# Editing a nanobody against a bacterial DUF1934 domain-containing protein

A loop tyrosine stands out on the target, a bacterial DUF1934 domain-containing protein: the starting nanobody surrounds it and forms a hydrogen bond to its backbone.

Target sequence: MSQPSGQQVPVKLHVTTHIYNGKNKESIEWIGFGQYLEKDTSKYIKYEEIIEEGTIKTIIKITEKEGLILRSGAVKMRLPFLINKQKVGSYESPYGVFQLVTDTKRLALEVEQQATTGSLDILYDLKMQGSNNGTYHMTISFKEETE

Starting nanobody: EVQLQASGGGLVQAGGSLRLSCAASGRTSSIYAMAWFRQAPGKEREFVTAILWSSGNTSYTDSVKGRFTISRDNAKNTVYLEMNSLKPEDTAVYYCATASPGRPWIGGIPLLPNYWGQGTQVTVSS

The predicted pose of the binder on its target:
Amino acid sequence: MSQPSGQQVPVKLHVTTHIYNGKNKESIEWIGFGQYLEKDTSKYIKYEEIIEEGTIKTIIKITEKEGLILRSGAVKMRLPFLINKQKVGSYESPYGVFQLVTDTKRLALEVEQQATTGSLDILYDLKMQGSNNGTYHMTISFKEETE
Amino acid sequence: EVQLQASGGGLVQAGGSLRLSCAASGRTSSIYAMAWFRQAPGKEREFVTAILWSSGNTSYTDSVKGRFTISRDNAKNTVYLEMNSLKPEDTAVYYCATASPGRPWIGGIPLLPNYWGQGTQVTVSS
């Protein structure tokens, strides 16, 4: 078992989100580059998107039973996860501030020992402003960039 | 590219109704969701409602729940906003919008829309 190092490792990321509403399914895919690090008992995935409106920085923090997605820059978002519990989050955009509630069904991060290759799997129900907004299945595959 | 054409605005007395339309053209196969925003004089543009293209799931800001209904016609690449029980505070320029695939989405609301229609003015007189 490796010790947390605090050093950031460059990784290629493949992020997929499936959104289920009844029998219907929507899918969003993103492929890009970011950083992976471990610090103390926490594991982090970080990446940035540069868009016309500015930069969106994303930090995903995973511990044993909890997860947190933070986005900052062009938007501000806090999306917390706790296995089998509801957690209150928020989303701020130039067009409004919205209350979010997650109901987390699965939260798993697998990282190969002594390697920087792994996958993150989050399955949750989302409420927005008190209304059911669907079931989300977010997966992130990452692999150390060796170039 | 996606082009959006909004129409159907006008002048109406309080308590009245209007129906807005937003027709999409261009790369319409990439549309994930469509949304309506509004901007009242001297105020920032704000979210009103959105609809997911495939599922038809909808979201509404609190001030319009029960009064406004968004719907879609996928064959015509068009969304509609039926506005009932209009109030003077609904007076605004209404914009339809969508975002490129891969931009962040929360609950069918385009997080950072980058395709906007020209606005259509809705004026509600007392």
């Amino acid at each position: 078992m490796s010790q947390p190092s605090g050093q950031q490792v460059p990784v290629k990321l493949h992020v997929t989100t499936h959104i289920y509403n009844g029998k219907n399914k929507e899918s969003i895919e993103w492929i890009g580059f970011g950083q992976y690090l471990e610090k103390d008992t926490s594991k982090y995935i970080k990446y940035e998107e540069i868009i016309e409106e500015g930069t969106i920085k994303t930090i995903i923090k995973i511990t044993e039973k909890e997860g947190l997605i933070l986005r900052s820059g062009a938007v501000k978002m806090r999306l917390p996860f706790l296995i089998n519990k509801q957690k209150v989050g928020s989303y701020e955009s130039p067009y409004g501030v919205f209350q979010l509630v997650t109901d987390t069904k699965r939260l798993a991060l697998e990282v190969e020992q002594q390697a920087t290759t792994g996958s993150l799997d989050i399955l949750y129900d989302l409420k927005m402003q008190g209304s059911n907004n669907g079931t989300y299945h977010m997966t992130i595959s990452f692999k150390e960039e060796t170039e | 590219e996606v082009q959006l054409q909004a129409s159907g605005g006008g002048l109406v007395q309080a308590g009245g109704s209007l129906r807005l339309s937003c027709a999409a053209s261009g790369r319409t196969s990439s549309i994930y969701a469509m949304a309506w925003f509004r901007q009242a004089p001297g105020k920032e543009r704000e979210f009103v409602t959105a609809i997911l293209w495939s599922s038809g799931n909808t979201s509404y800001t609190d001030s319009v729940k029960g009064r406004f209904t968004i719907s879609r016609d996928n064959a015509k690449n068009t969304v509609y906003l039926e506005m009932n029980s209009l109030k003077p505070e609904d007076t605004a320029v209404y914009y339809c919008a969508t975002a490129s695939p891969g931009r962040p989405w929360i609950g069918g609301i385009p997080l950072l829309p980058n395709y906007w229609g020209q606005g259509t003015q809705v004026t509600v007189s007392s």

Every structure and binding effect described here is computed, not measured. Numbering runs sequentially along each chain, without an antibody scheme.

That tyrosine, Tyr95, meets the binder's framework residues Phe37, Arg45, Phe47 and Trp116, along with Pro113 in CDR3, the third binding loop. CDR3 also covers a nonpolar target surface that includes Met77, Tyr91, Phe98 and Met128. Each candidate edits the binder and is compared with the parent sequence, the best design so far.

## Proline 104 to methionine

Problem: What happens when this rigid CDR3 residue becomes a flexible methionine?

Solution: The candidate scores below the parent sequence. Pro104 rests against target Ile56, whereas the methionine variant cannot be placed reliably, leaving the cause unclear.

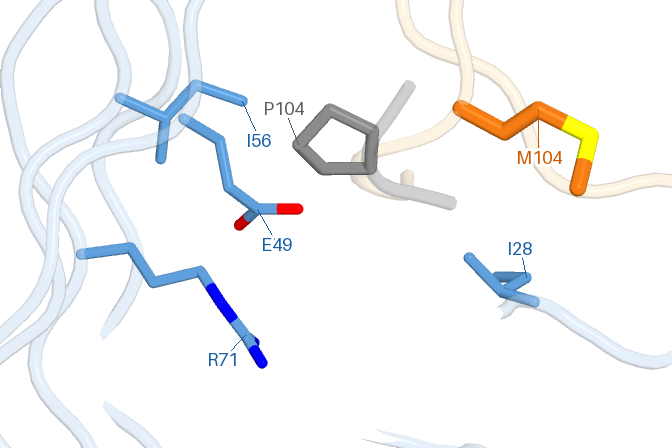
Proline 104 to methionine near target Ile56 and Arg71, with the old side chain gray, the new one orange and target residues blue. Only one of the repeated predictions is pictured each time, with dashes for its possible hydrogen bonds; a bond that most other predictions lack is treated as absent in the text.

## Serine 59 to phenylalanine

Problem: How does an aromatic ring compare with a hydroxyl at this CDR2 position?

Solution: Phenylalanine is predicted to be advantageous and is kept. Serine's hydrogen bond to target Asn133 gives way to packing against Met128 and Asn133, while binder Ile106 gains target Leu126. The added burial probably outweighs the lost bond.

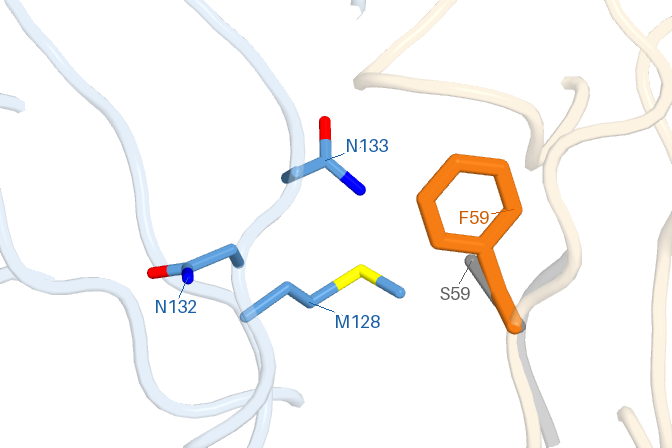
Serine 59 to phenylalanine beside target Met128, Asn132 and Asn133.

## Isoleucine 31 to threonine

Problem: Does a smaller, polar threonine in CDR1 matter?

Solution: It comes out ahead in the prediction and is carried forward. Neither residue contacts the target steadily, so the benefit may be indirect. Binder Asn57 and Thr58 gain hydrogen bonds to target Asn132 and Ser131, respectively, and binder Leu111 meets target Phe98.

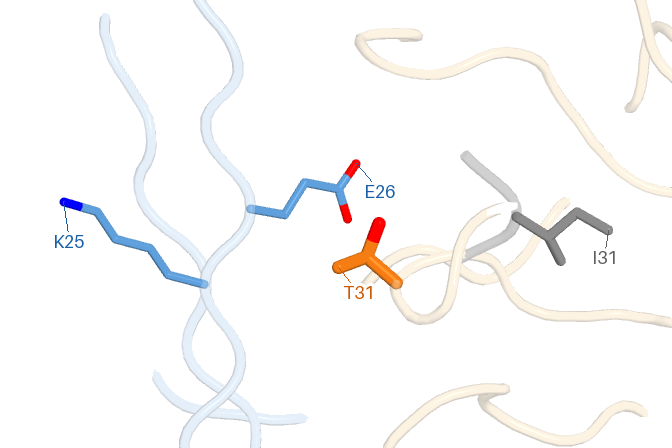
Isoleucine 31 to threonine near target Lys25 and Glu26, with the old binder overlaid on the new pose.

## Asparagine 57 to leucine and arginine 103 to histidine

Problem: What follows from pairing leucine in CDR2 with histidine in CDR3?

Solution: The result is a poorer predicted binder. In a shifted pose, position 57 trades its hydrogen bond to the target's Asn132 backbone for contact with Asn21 and Asn24. Histidine, shorter and mostly neutral, loses arginine's salt bridges to target Glu52 and Glu53. Either edit could be responsible.

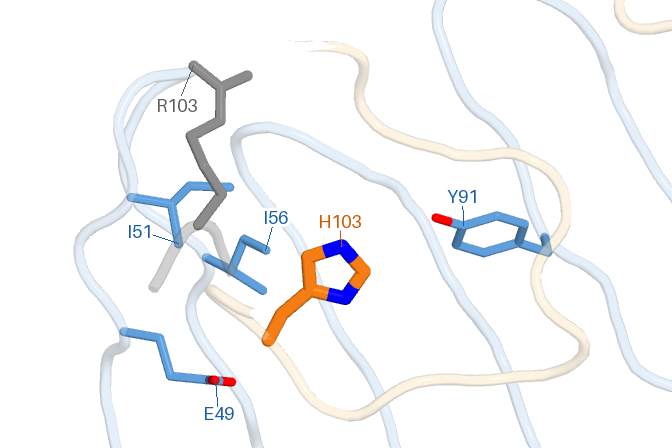
Arginine 103 to histidine near target Glu49, Ile51 and Ile56, with the old binder overlaid on the new pose.

## Proline 104 to leucine and glycine 108 to lysine

Problem: How does CDR3 respond to these larger side chains?

Solution: The candidate scores far below the parent sequence. Proline's contact with target Ile51 and glycine's light touch on Tyr136 vanish, and neither replacement finds a steady partner. The pose shifts and binder Arg103 loses target Glu52, suggesting a disturbed loop.

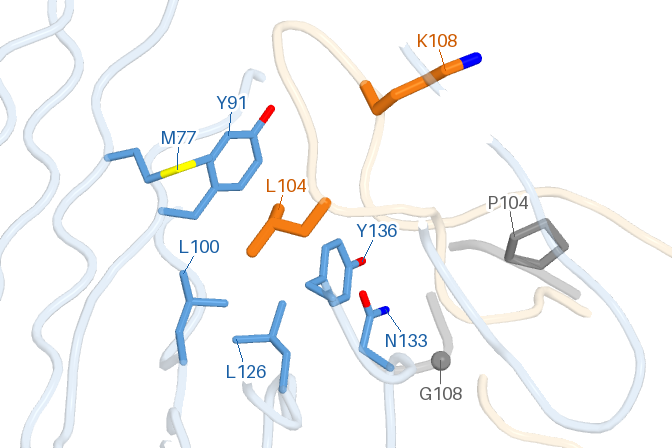
Proline 104 to leucine and glycine 108 to lysine, with target Asn133 and Tyr136 and the old binder overlaid on the new pose.

## Isoleucine 106 to phenylalanine

Problem: Does this CDR3 position favor a branched chain or a ring?

Solution: The ring gives a better predicted binder and joins the parent sequence. It keeps isoleucine's contacts with target Met77, Tyr91, Leu100 and Leu126, though not Tyr136, and may fit this nonpolar patch more snugly. Binder Leu52 also gains target Asn21.

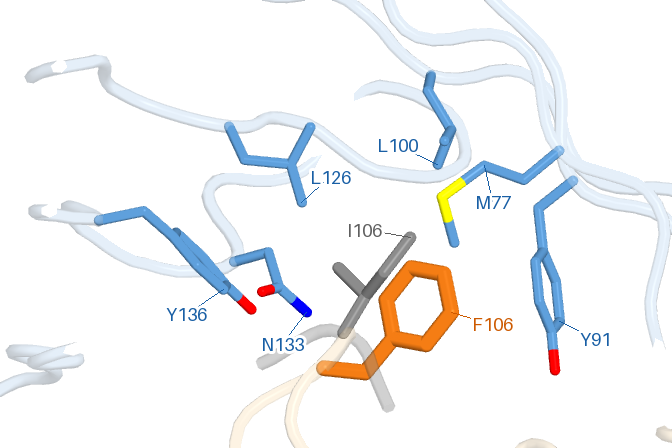
Isoleucine 106 to phenylalanine among target Met77, Tyr91, Leu100 and Leu126.

## Phenylalanine 59 to histidine and tryptophan 105 to glutamate

Problem: What do these more polar residues do in CDR2 and CDR3?

Solution: Together they are predicted to be severely damaging. The binder adopts a different pose, with position 59 leaving the target patch around Met128 and Asn133, and position 105 exchanging target Arg71 and Met77 for Ile28. Lost nonpolar burial at either site is a plausible cause.

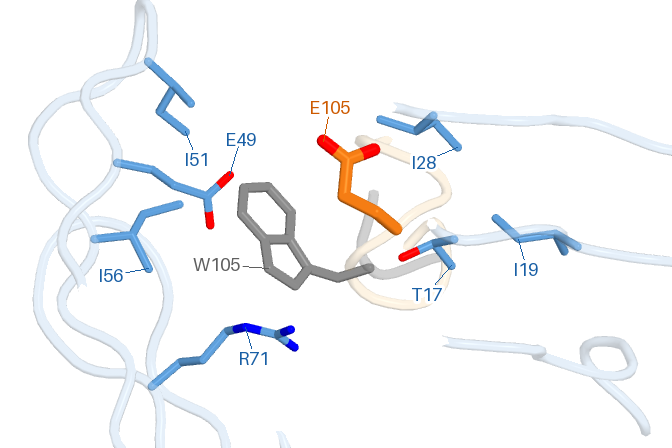
Tryptophan 105 to glutamate with target Ile19, Ile28 and Arg71.

## Proline 104 to glycine and glycine 108 to alanine

Problem: What if CDR3 gains a glycine at one position and loses one at another?

Solution: The candidate scores above the parent sequence, and both edits stay. Gly104 skims target Ile28, as proline did, while position 108 moves from grazing target Glu26 to grazing Arg71, Met77 and Tyr136. The pose shifts: binder Phe106 leaves target Met77, Leu100 and Leu126, while binder Asp62 and Pro110 gain target Gln129 and Tyr91. Redistributed flexibility may reseat the loop, but neither edit can be credited alone.

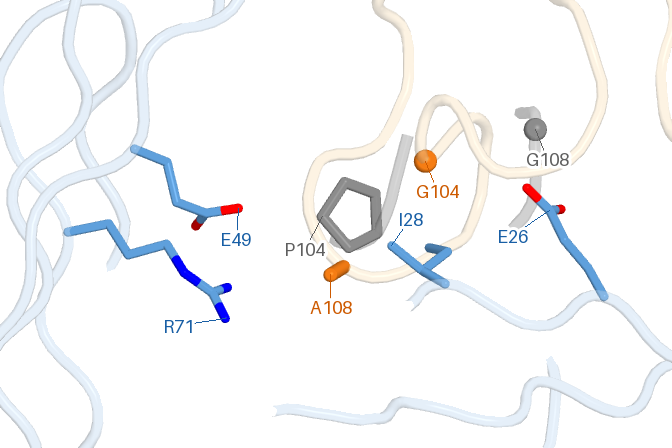
Proline 104 to glycine and glycine 108 to alanine near target Glu26, Ile28 and Arg71.

## Phenylalanine 59 to leucine

Problem: Can leucine, also nonpolar, stand in for this CDR2 ring?

Solution: It comes out far behind in the prediction. Leucine keeps target Met128 but swaps Ser131, Asn132 and Asn133 for Phe98 and Gln129. That polar stretch seems to favor a broad, flat face over nonpolar character alone.

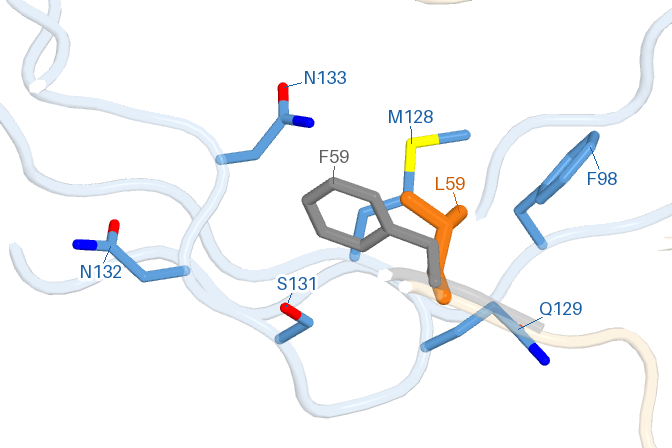
Phenylalanine 59 to leucine with target Phe98, Met128 and Asn133.

## Phenylalanine 59 to serine and leucine 112 to glycine

Problem: What comes of restoring serine in CDR2 while removing a CDR3 side chain?

Solution: This is a much poorer predicted binder. No dependable pose emerges. The edits remove the ring over target Met128 and Asn133, and leucine's light contacts around target Ile51 and Tyr95, but their effects cannot be separated.

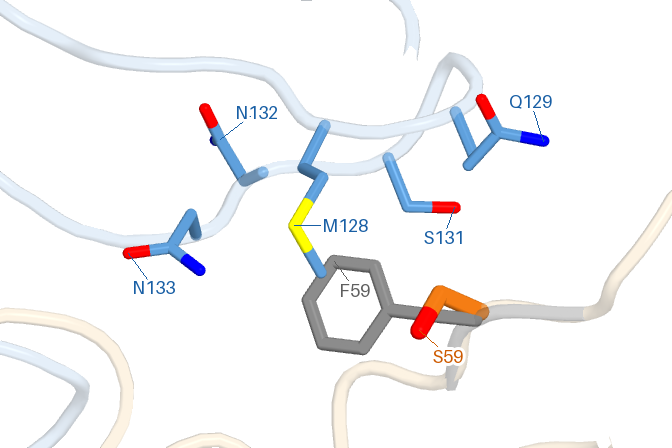
Phenylalanine 59 to serine near target Met128 and Asn133, with the variant overlaid on the earlier pose.

## Asparagine 114 to isoleucine

Problem: How does a nonpolar isoleucine fare late in CDR3?

Solution: It is predicted to be strongly damaging. Neither side chain holds a steady target contact in this comparison, so the contacts do not explain the result.

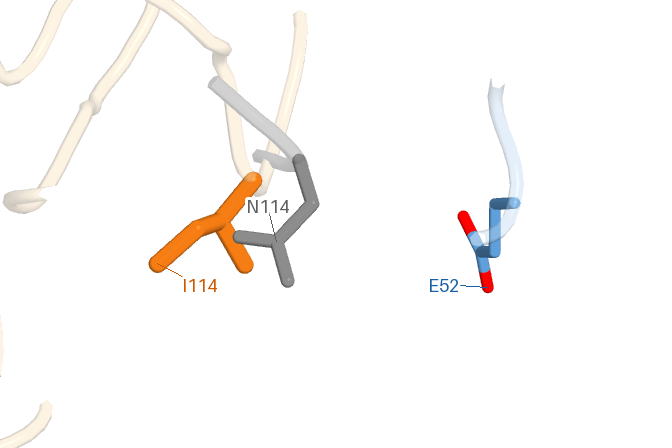
Asparagine 114 to isoleucine near target Glu52.

## Alanine 33 to proline

Problem: What does proline's constrained backbone do in CDR1?

Solution: The edit comes out ahead in the prediction and is retained. Position 33 has no steady target partner before or after, but the pose shifts. Binder Ser30, Thr31 and Tyr32 gain hydrogen bonds to target Asn24, Asn21 and Glu26, respectively, while binder Ser54 and Asp62 lose theirs. Proline may hold CDR1 in a shape suited to this polar surface.

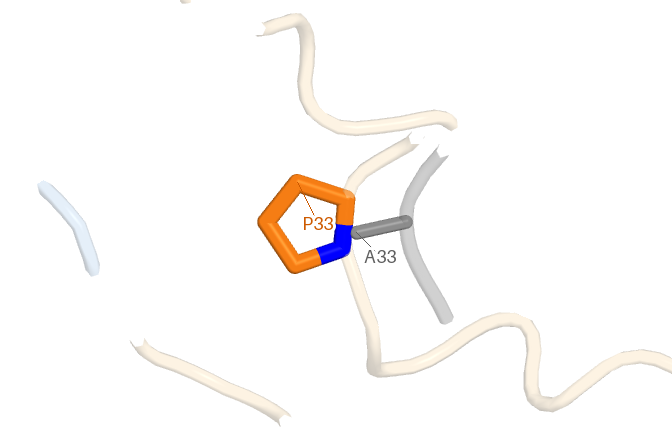
Alanine 33 to proline, with no target residue close enough to draw.

## Alanine 99 to serine

Problem: Does adding a hydroxyl early in CDR3 change anything?

Solution: Serine is predicted to be tolerated, scoring about level, and the parent sequence stays. Neither residue engages the target steadily. Binder Thr31 loses its backbone hydrogen bond to target Asn21 at no evident cost.

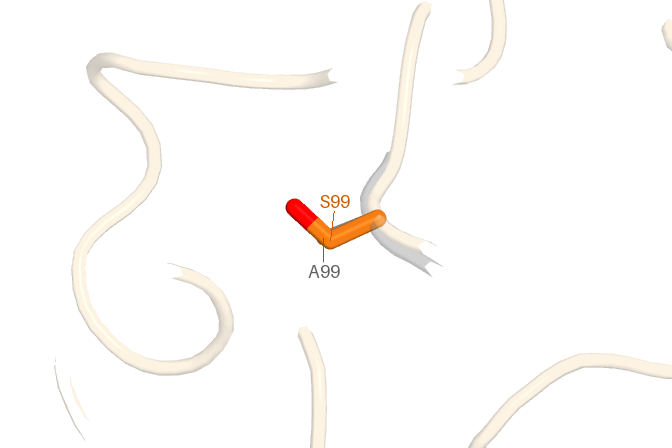
Alanine 99 to serine, with no target residue within drawing range.

## Leucine 52 to phenylalanine

Problem: How does a ring fare at this CDR2 position?

Solution: It scores far below the parent sequence. Both side chains lie against target Asn21 and Asn133, but binder Tyr32 loses its hold on target Glu26, which bonds to binder Ser29 instead. The extra bulk may displace CDR1.

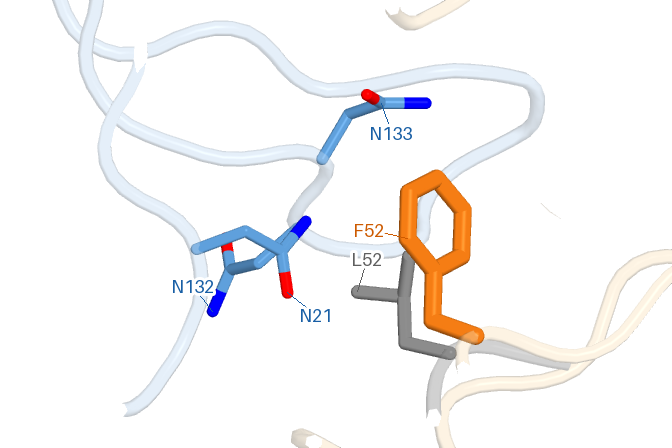
Leucine 52 to phenylalanine beside target Asn21, Asn132 and Asn133.

## Tyrosine 32 to leucine and threonine 58 to leucine

Problem: What happens when leucines replace these hydroxyl-bearing residues in CDR1 and CDR2?

Solution: The pair falls far behind in the prediction. Leu58 preserves the backbone hydrogen bond to target Ser131, but Leu32 cannot make tyrosine's bond and only brushes target Glu26. Binder Ser30 also loses its bond to target Asn24. This points toward position 32 without isolating it.

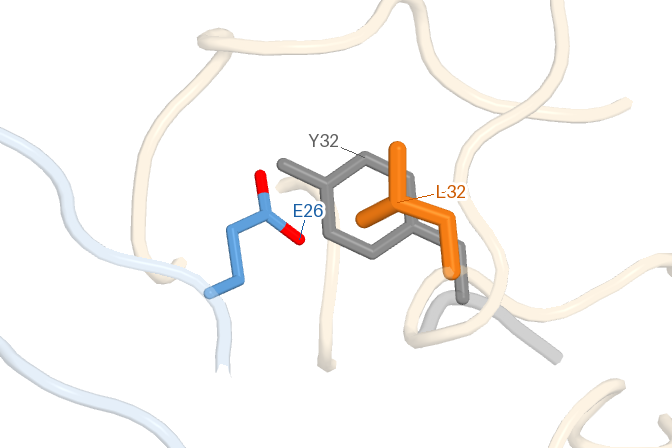
Tyrosine 32 to leucine beside target Glu26.

## Serine 29 to alanine

Problem: Does removing this CDR1 hydroxyl matter?

Solution: Alanine makes a much poorer predicted binder. Serine's faint contact with target Glu26 disappears, binder Ser30 loses its backbone bond to target Asn24, and binder Trp105 leaves target Leu100. CDR2 gains contacts with target Asn21 and Asn24, so the hydroxyl may help organize the loops.

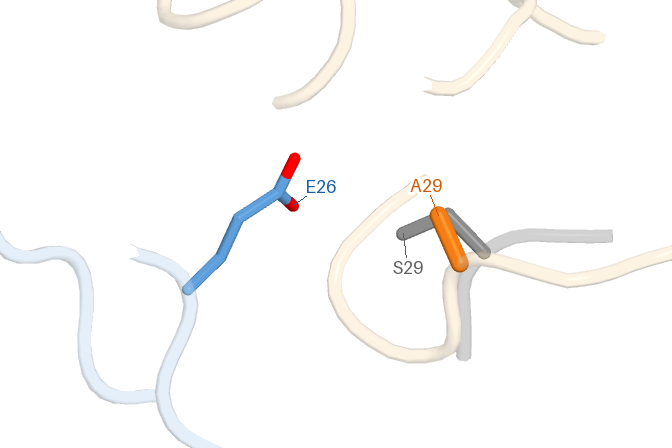
Serine 29 to alanine near target Glu26.

## Leucine 112 to phenylalanine

Problem: What does a larger, aromatic side chain do here in CDR3?

Solution: It is predicted to be highly damaging. Leucine leans on target Glu53, and phenylalanine adds Ile51, Ala74, Val75 and Pro94. However, binder Tyr32 loses target Glu26, suggesting that the local gain comes at CDR1's expense.

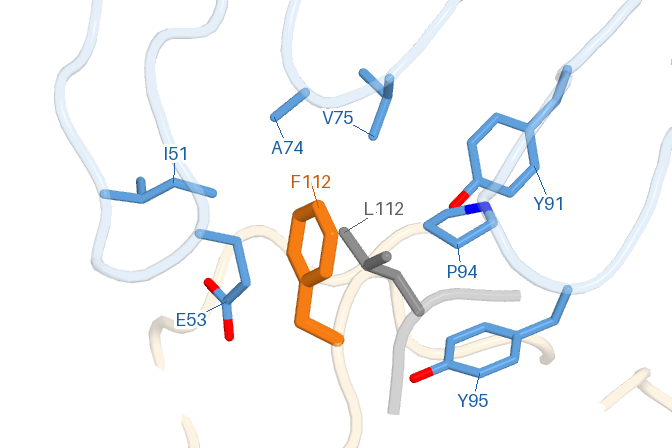
Leucine 112 to phenylalanine among target Ile51, Glu53, Val75 and Pro94.

## Phenylalanine 106 to tyrosine

Problem: What does a hydroxyl add to this CDR3 ring?

Solution: The candidate comes out about even in the prediction and is not adopted. Both rings sit against target Ile56, and the hydroxyl gains no target partner. The bond from binder Thr31 to target Asn21 again disappears without apparent penalty.

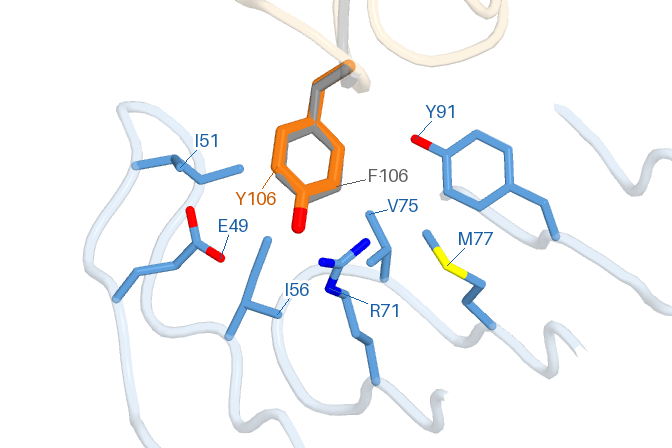
Phenylalanine 106 to tyrosine near target Ile51, Ile56 and Arg71.

## What the predictions favor

The best design is a far better predicted binder than the start, with a confidently modelled interface. It carries isoleucine 31 to threonine, alanine 33 to proline, serine 59 to phenylalanine, proline 104 to glycine, isoleucine 106 to phenylalanine and glycine 108 to alanine.

Final sequence: EVQLQASGGGLVQAGGSLRLSCAASGRTSSTYPMAWFRQAPGKEREFVTAILWSSGNTFYTDSVKGRFTISRDNAKNTVYLEMNSLKPEDTAVYYCATASPGRGWFGAIPLLPNYWGQGTQVTVSS

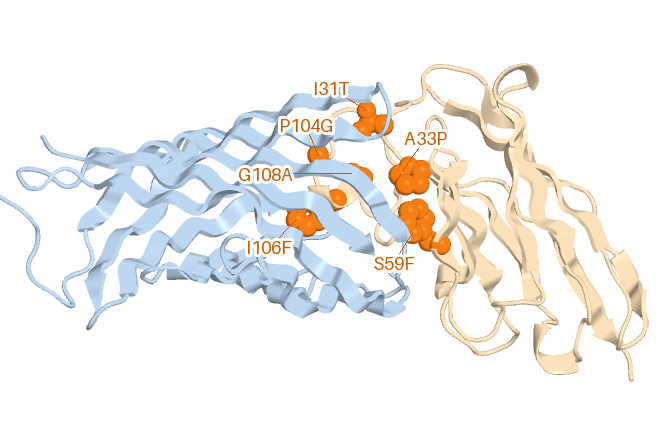
The final complex, with the target pale blue, the binder pale orange and side chains that differ from the start as orange spheres.

The predictions favor a nonpolar core. Binder Phe37, Arg45, Phe47, Pro113 and Trp116 enclose target Tyr95, although no edit tests them. Binder Trp105, Ile109, Pro110 and Leu111 cover the target surface around Tyr91, Phe98 and Met128. In the binder, position 59 does best with phenylalanine, and position 106 accepts phenylalanine or tyrosine.

Around that core, the favored design pairs polar groups: binder Tyr32 with target Glu26, binder Arg103 with target Glu53, and binder Asn114 with target Glu52. Loop shape also appears to matter, favoring the binder's Ser29, Thr31 and Pro33, and Gly104 together with Ala108.

The predictions discourage smaller replacements for binder Phe59, long side chains at 104, and phenylalanine at 52 or 112. Extra contacts at one position can accompany a worse prediction, so each edit needs to be judged across the whole interface.